Q: The target is a toxin from Actinomycetota, or possibly one domain of it: MEILRSAFRHGVADEDIHHALRGALAVDEVGEDPLRYLVLGPDRAGNLLELVVLDRPQGPAVIHAMGMRPKYRSLLPKGW
The starting design is an antibody Fv: VH: EVQLVESGGGLVQPGGSLRLSCAASGYISNYYLSNWVRQAPGKGLEWMGWIRIRTGDTIYADSVKGRFTFSLDTSKSTAYLQMNSLRAEDTAVYYCARMDVVIRDFYWGQGTLVTVSS VL: DIQMTQSPSSLSASVGDRVTITCKASQNIYSNLAWYQQKPGKAPKALIYSASYLSSGVPYRFSGSGSGTDFTLTISSLQPEDFATYYCQQISSNPWTFGQGTKVEIK

Predicted starting complex, target first:
């Protein structure tokens, strides 16, 4: 998984982005041409992150990562 | 961890039909593609196509297009493979493999054997 | 269709050896490549996704590298449980074709 420079703008570490991807709790399609995914998952400390993943011909790329905004809480599975 | 269990394999005569199931256990979201892959005895792996869990969209390999159909139950926890007009060359172990659409890693079931013989 | 060619078709090696398996695509697949391990009588198991990332629970002695058309799976120190057939698969373009497999036998 490539992580673009734009994904680091909010200071989320590389290792925390990978942790959230592998532990993803919710995924939503949020754009087309190219296809985009909103991904919600925990960092290594258990804090929820929001990520944006761009689906490109060369492979998926993370273009955005930050602490999850409260408006996305309804997308999480129950018990989170 | 997602666990996948295929079922429905068995002995069937040429020209017959059979429906395979792939049931997911544990927590699963709808952000997977469910792939079907088969392996004839002593041979390599052959990709047969996928169904997108979220939408039900399908892609079929040419070798099975028109004879085989993928579908999902209403809960989307189980994927089905309907096989019609079976031939001896369809004899194989049939696997389901779910791919995470984001990171593109795979989870495989144990396989179910289909034998097409008189 | 994209053809995937593995080399070698088979090999024998001793416990502790470094083993290298290659996979070549007939056209650019970027990094859209997976590696699988299949032990005799068992289902395939995911080893590597996106050419170079370890699947969950895979020992660190496994690694993947490459992009474009040339890809490598490496086992840094072969263990007895690594006796298996290894497959690559491209997922860049439908149909998602597999390599023919590489059988690893332990001396």
């Amino acid at each position: 998984m490539e992580i673009l420079r734009s994904a680091f703008r909010h200071g989320v570490a590389d290792e925390d982005i990978h942790h959230a991807l592998r532990g993803a709790l919710a995924v939503d399609e949020v754009g087309e041409d190219p296809l985009r995914y909103l991904v919600l998952g925990p960092d290594r400390a258990g804090n929820l992150l929001e990520l944006v993943v761009l689906d490109r011909p060369q492979g998926p790329a993370v273009i955005h990562a930050m602490g999850m905004r409260p408006k996305y809480r309804s997308l999480l599975p129950k018990g989170w | 961890e997602v666990q996948l269990v295929e079922s429905g394999g068995g002995l069937v005569q040429p020209g017959g039909s059979l429906r395979l199931s792939c049931a997911a256990s544990g927590y699963i979201s709808n952000y997977y593609l469910s792939n079907w892959v088969r392996q004839a005895p002593g041979k390599g792996l052959e990709w047969m196509g996928w169904i997108r869990i979220r939408t039900g969209d399908t892609i079929y390999a040419d070798s099975v297009k028109g004879r085989f159909t993928f579908s999902l139950d209403t809960s989307k926890s189980t994927a089905y493979l309907q096989m019609n007009s079976l031939r001896a060359e369809d004899t194989a172990v049939y696997y389901c493999a779910r791919m995470d659409v984001v990171i593109r890693d795979f989870y495989w079931g144990q396989g179910t054997l289909v034998t097409v013989s008189s | 269709d994209i053809q995937m060619t593995q080399s070698p078709s088979s090999l024998s090696a001793s416990v502790g050896d470094r083993v290298t398996i290659t996979c070549k695509a007939s056209q650019n697949i970027y990094s859209n490549l997976a590696w699988y391990q299949q032990k005799p009588g068992k289902a395939p198991k995911a080893l590597i996704y996106s050419a170079s990332y370890l699947s969950s629970g895979v020992p660190y002695r496994f690694s993947g590298s490459g992009s474009g058309t040339d890809f490598t799976l490496t086992i840094s120190s072969l263990q007895p449980e690594d006796f298996a057939t290894y497959y690559c698969q491209q997922i860049s373009s439908n149909p998602w074709t597999f390599g023919q497999g590489t059988k690893v036998e332990i001396k």
Where do the two meet?

A: The site centres on target strands carrying Leu25 to Glu29, Tyr37, Val39, Val53, Asp55 and Pro60. It also takes in Met1, the helical His18, Leu21 and Arg22, and the Pro57 to Gly59 loop. Antibody residues are marked VH or VL and numbered sequentially along each chain. Every structure and effect here is predicted, and none is measured.

Q: Does VH Arg52Asn, in CDR-H2, raise, lower or preserve binding?

A: It lowers predicted binding sharply, so the starting sequence remains the working design. The arginine only grazes target Tyr37, and the shorter, neutral asparagine makes no lasting contact. So faint a touch does not explain so large a loss.

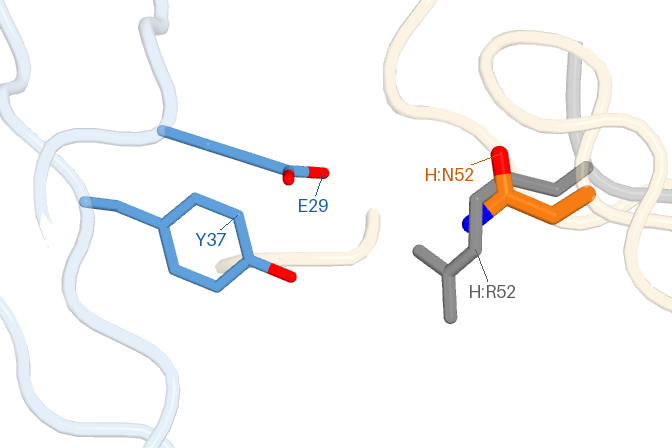
VH Arg52Asn is shown with target Glu29 and Tyr37, the old side chain in gray, the new in orange and the target's residues in blue. The close-ups each come from a single predicted structure, whose polar contacts are dashed; the text follows the consensus of the predictions, so the two can differ.

Q: What does VH Ser29Asn, in CDR-H1, do to the interaction?

A: It tightens the modelled interaction, and this candidate becomes the working design. Serine has no stable contact with the target, whereas asparagine rests against target Val27. Its extra length probably helps the loop meet that strand.

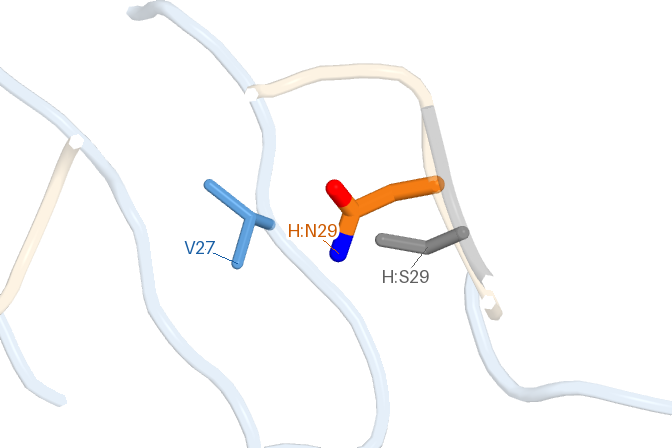
VH Ser29Asn is shown with target Val27.

Q: Are VH Arg104Phe in CDR-H3 and VL Asn32Trp in CDR-L1 together a help, a hindrance or neither?

A: A major hindrance in the prediction, and both are dropped. VH Arg104 forms a salt bridge with target Asp55 and lies against Pro60, while VL Asn32 hydrogen-bonds to the backbone of target Pro57. With the aromatics, the antibody cannot be placed reliably. Phenylalanine offers no charge and tryptophan is far bulkier than asparagine, but either or both could be responsible.

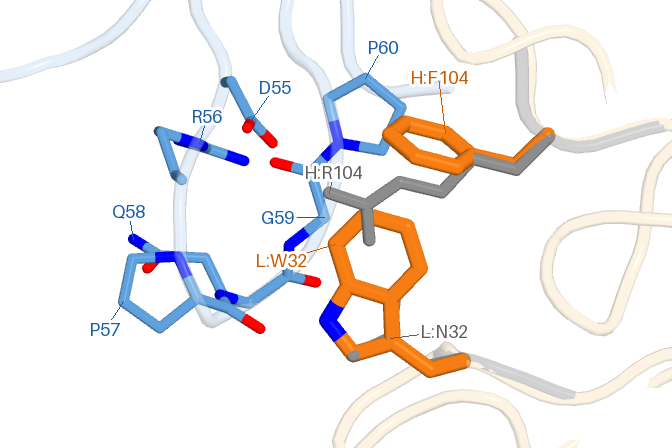
VH Arg104Phe and VL Asn32Trp are laid onto the earlier design's pose, beside target Asp55 to Pro60.

Q: Can the CDR-H2 pair VH Ile53Val and Arg54Gly be regarded as beneficial?

A: No, it is predicted to be detrimental and is not kept. Neither residue at VH 53 holds a contact, but glycine removes the salt bridge from VH Arg54 to target Glu29. VH Tyr31 also loses its hydrogen bond to that glutamate's backbone, while VH Arg52 gains one to target Tyr37. The weaker hold on Glu29 is a plausible cause, though this candidate cannot separate the mutations.

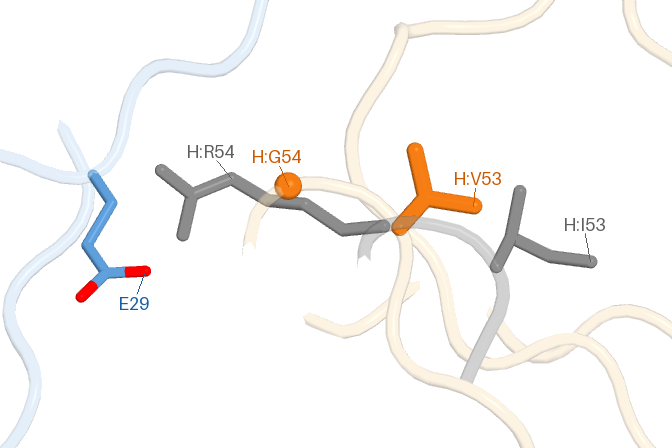
VH Ile53Val and Arg54Gly are shown with target Glu29.

Q: Is binding raised, lowered or preserved by VH Val102Phe, in CDR-H3?

A: Lowered, by prediction, so valine stays. It nestles among target Val27, Tyr37, Val39 and Val53. Phenylalanine keeps those partners and adds Leu21, but the pose shifts. New contacts form with target His18, Arg22 and Gln58, while VH Tyr31 loses its hydrogen bonds to target Asp28 and the Glu29 backbone. The ring seems too large to fit this hydrophobic patch without moving the antibody.

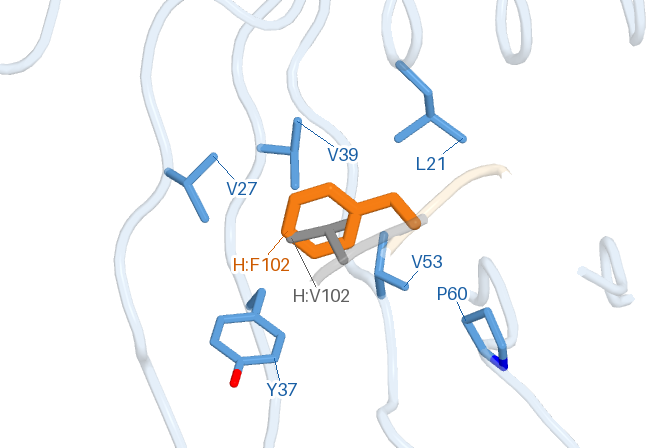
VH Val102Phe is shown with target Leu21, Val27, Tyr37, Val39, Val53 and Pro60.

Q: What does VH Ile28Leu, in CDR-H1, do to the interaction?

A: Nothing notable; the predicted interaction holds, and the working design keeps isoleucine. It leans on target Leu25, whereas leucine, the same size but branched differently, finds no regular partner. That contact appears to contribute little.

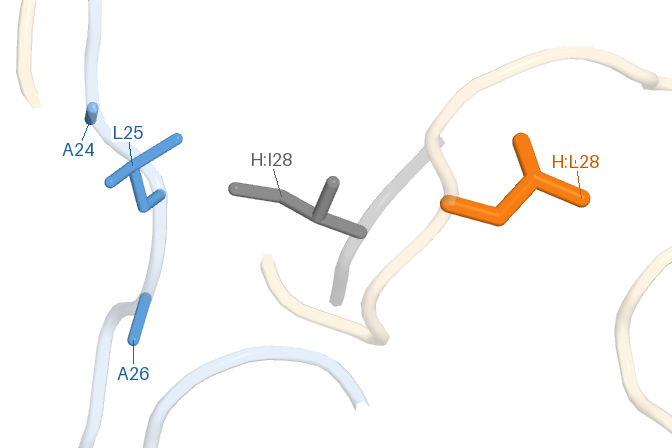
VH Ile28Leu is shown with target Ala24, Leu25 and Ala26.

Q: What is your verdict on VL Tyr30Arg, in CDR-L1: help, hindrance or neither?

A: A severe hindrance to predicted binding, so it is set aside. The tyrosine lies against target Pro57 and Gln58, and with arginine the position of the antibody becomes uncertain. A flat ring may suit this loop better than a flexible, charged chain.

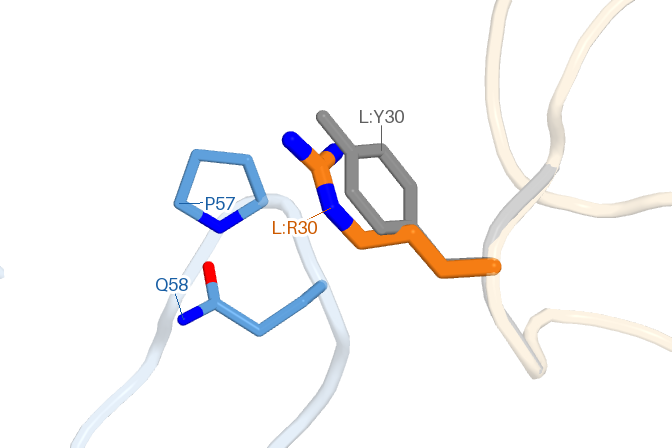
VL Tyr30Arg is laid onto the earlier design's pose, beside target Pro57 and Gln58.

Q: Is VL Asn32Ser beneficial for engaging the target?

A: No, the prediction has it as strongly detrimental, and asparagine stays. The hydrogen bond to the target Pro57 backbone gives way to glancing contact with Pro57, Gln58 and Gly59. VH Tyr31 also loses its bond to target Asp28. Serine can donate a hydrogen bond too, but is probably too short here.

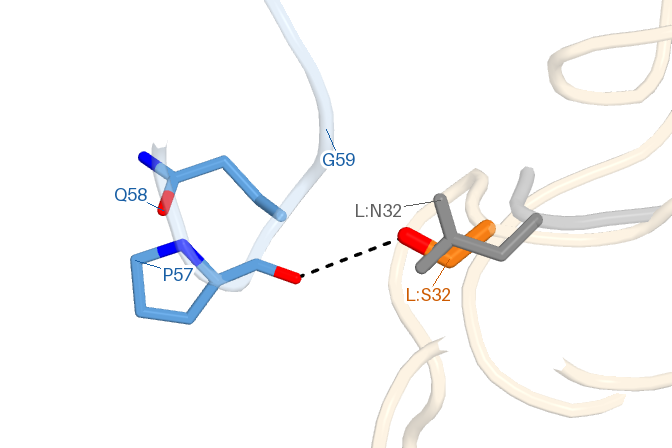
VL Asn32Ser is shown with target Pro57, Gln58 and Gly59.

Q: Does VH Val101Asp, in CDR-H3, raise, lower or preserve binding?

A: It lowers computed binding and is not adopted. Valine presses against target Tyr37, which aspartate only brushes. A carboxylate is costly to remove from water, and likely makes a poorer neighbour for the ring than a nonpolar side chain does.

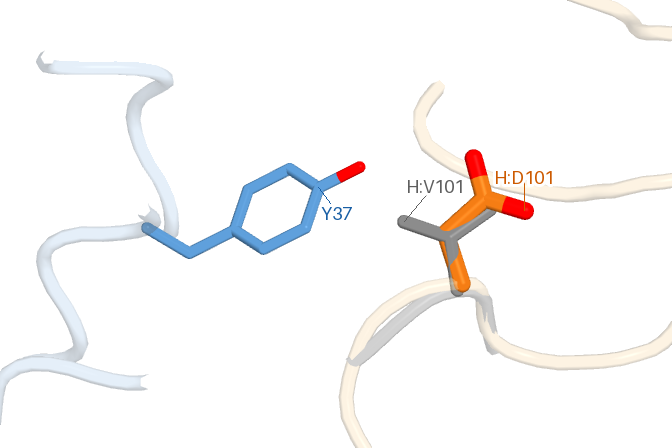
VH Val101Asp is shown with target Tyr37.

Q: How does VH Tyr31Asp, in CDR-H1, affect the interaction?

A: It is expected to loosen it, so tyrosine remains. In the working design, this residue spans target Val27, Asp28, Glu29 and Tyr37, hydrogen-bonding to Asp28 and the Glu29 backbone. Aspartate retains just a light touch on Tyr37, presumably lacking the reach, and its charge may clash with the acidic strand. A new salt bridge from VH Arg52 to target Glu29 and a hydrogen bond from VL Tyr49 to target Arg22 do not compensate.

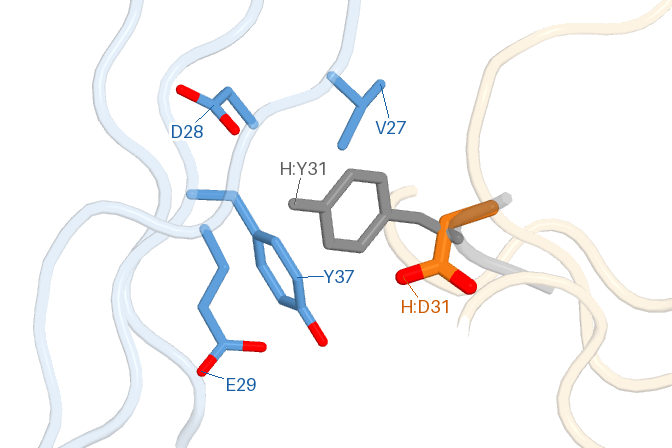
VH Tyr31Asp is shown with target Val27, Asp28, Glu29 and Tyr37.

Q: Would you call VH Ile103Phe, in CDR-H3, a help, a hindrance or neither?

A: A hindrance, as modelled, and isoleucine is retained. Both side chains meet target Met1 and Leu21. With phenylalanine, however, VH Val102 parts from target Val27, and VL Tyr53 from target His18. The added bulk may hold other parts of the interface away.

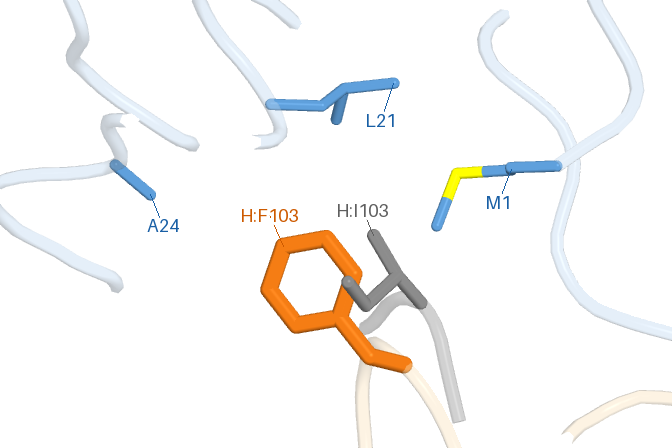
VH Ile103Phe is shown with target Met1, Leu21 and Ala24.

Q: Can VL Tyr30Met, combined with VL Tyr53Trp in CDR-L2, be considered beneficial?

A: No, the pair is predicted to be highly detrimental, and neither goes forward. VL Tyr30 lines the target's Pro57 and Gln58, while VL Tyr53 covers target Met1 and His18 and hydrogen-bonds to the Met1 backbone. The candidate yields no dependable binding arrangement. One position loses a ring and the other gains a larger one, and their effects cannot be told apart.

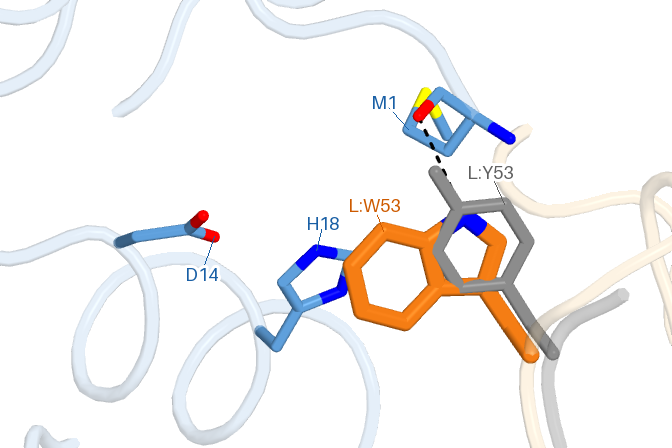
VL Tyr53Trp is shown with target Met1, Asp14 and His18.

Q: Does VH Arg104Lys raise, lower or preserve binding?

A: It raises predicted binding, and lysine joins VH Asn29 in the working design. Like arginine, it forms a salt bridge with target Asp55 and rests on Pro60. Its smaller charged tip may fit more easily, but the unchanged contacts leave the gain unexplained.

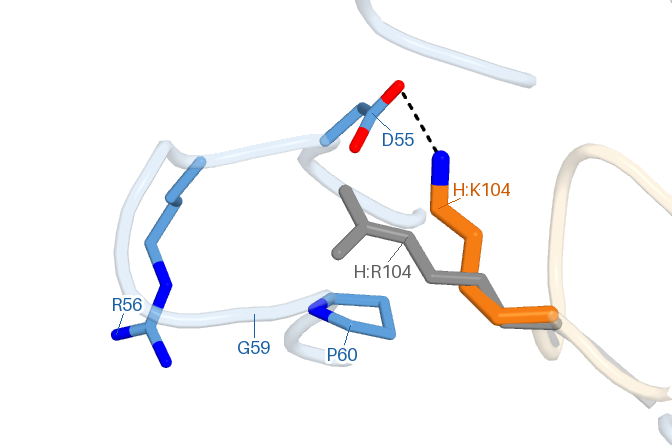
VH Arg104Lys is shown with target Asp55, Arg56, Gly59 and Pro60.

Q: What does VH Arg54Gly do to the interaction without the accompanying Ile53Val?

A: It loosens the computed interaction, so arginine stays. The salt bridge to target Glu29 disappears, and VH Arg52 again picks up a hydrogen bond to target Tyr37 without making up the loss. This mutation is thus costly on its own, probably through the missing charge pair, though glycine may also make the loop more mobile.

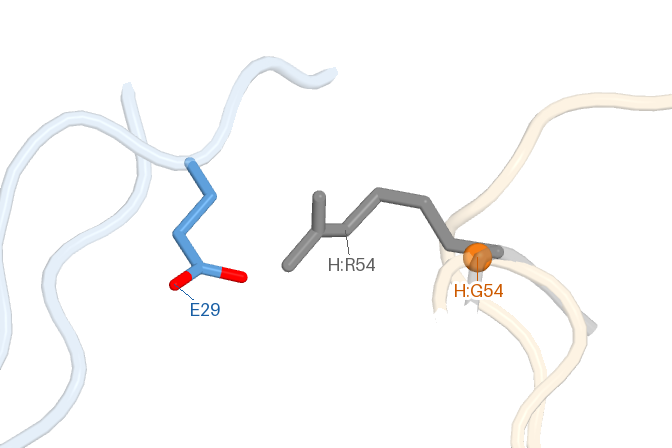
VH Arg54Gly is shown with target Glu29.

Q: And your verdict on VH Tyr31Ser with VH Arg54Asn: help, hindrance or neither?

A: A predicted hindrance, leaving the working design unchanged. Of the tyrosine's contacts along the strand and with target Tyr37, serine keeps only Val27, and the hydrogen bonds go. Asparagine merely skims target Glu29, where arginine makes a salt bridge. Both changes reduce contact with the same acidic stretch, and their shares of the loss are unknown.

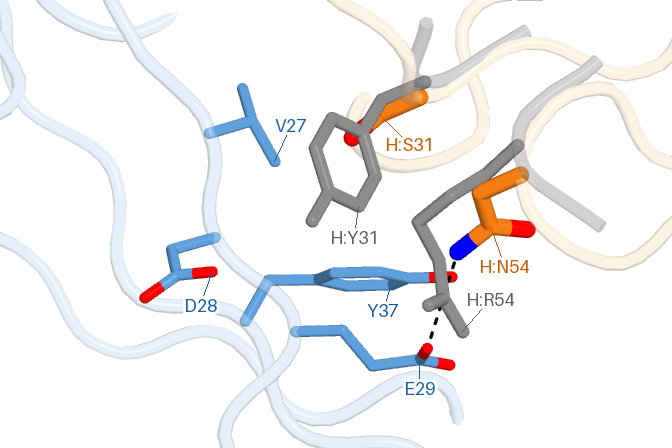
VH Tyr31Ser and Arg54Asn are shown with target Val27, Asp28, Glu29 and Tyr37.

Q: Are VL Tyr30Phe and VL Tyr53Leu beneficial as a pair?

A: Yes, they are predicted to be beneficial, and both enter the working design. Phenylalanine preserves the contact with target Gln58, suggesting that the hydroxyl is dispensable. Leucine still covers target Met1 and His18 but cannot hydrogen-bond to the Met1 backbone, a role that VL Ser50 takes over. VH Asn29 also regains a contact with target Val27 that had lapsed. The smaller side chains may allow closer seating, though neither can be credited individually.

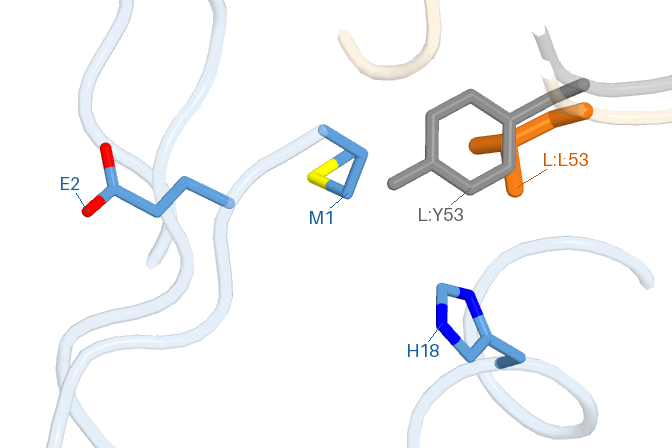
VL Tyr53Leu is shown with target Met1, Glu2 and His18.

Q: Does VH Tyr31Phe, with the framework mutation VL Tyr49His, raise, lower or preserve binding?

A: The pair lowers predicted binding greatly and is discarded. Phenylalanine keeps target Val27 but loses Asp28, Glu29 and Tyr37, along with the hydrogen bond to the Glu29 backbone. Histidine gives up a marginal contact with target Arg22. VH Asn29 also leaves target Val27, VH Ile103 leaves target Met1, and VL Ser50 loses its bond to the Met1 backbone. The VH Tyr31 hydroxyl may anchor its ring, but the framework change could matter too.

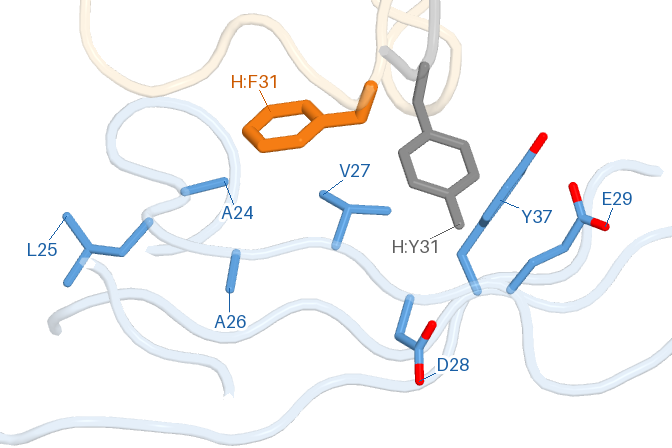
VH Tyr31Phe is shown with target Ala24 to Glu29 and Tyr37.

Q: Which design comes out best overall?

A: The one carrying VH Ser29Asn, VH Arg104Lys, VL Tyr30Phe and VL Tyr53Leu. It is predicted to bind far better than the starting design, with a confidently modelled interface: VH: EVQLVESGGGLVQPGGSLRLSCAASGYINNYYLSNWVRQAPGKGLEWMGWIRIRTGDTIYADSVKGRFTFSLDTSKSTAYLQMNSLRAEDTAVYYCARMDVVIKDFYWGQGTLVTVSS VL: DIQMTQSPSSLSASVGDRVTITCKASQNIFSNLAWYQQKPGKAPKALIYSASLLSSGVPYRFSGSGSGTDFTLTISSLQPEDFATYYCQQISSNPWTFGQGTKVEIK

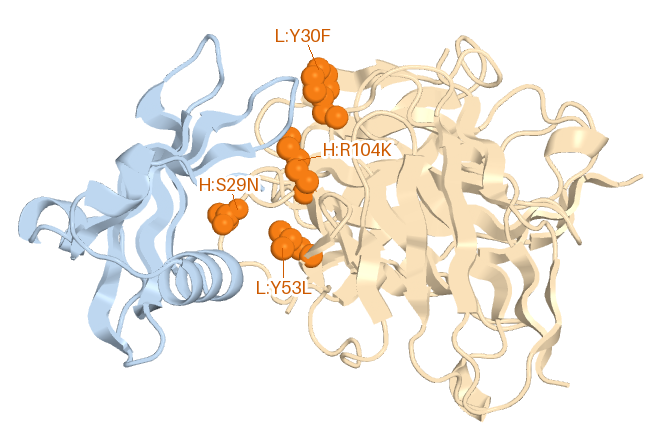
The whole final complex is shown with the target in pale blue, the binder in pale orange and the side chains that differ from the start as orange spheres.

Q: What does this target want from a binder?

A: The predictions favor a core of modestly sized aliphatic side chains in CDR-H3: VH Val101 against target Tyr37, VH Val102 among target Val27, Tyr37, Val39 and Val53, and VH Ile103 against target Met1 and Leu21. Around it they favor positive charges facing the target's acids, with VH Arg54 at Glu29 and VH Lys104 at Asp55. VH Tyr31 and Asn29 follow the target strand around Val27, and VH Arg52 is worth keeping despite its sparse contact.

On the VL side, they favor an aromatic ring at position 30 beside target Gln58 and asparagine at 32 to reach the target Pro57 backbone. Leucine at VL 53, tested only alongside VL Phe30, suits target Met1 and His18, with VL Ser50 bonding to the Met1 backbone.

They argue against phenylalanine at VH 102 or 103, aspartate at VH 31 or 101, arginine at VL 30, and shortening VH Arg52, VH Arg54 or VL Asn32.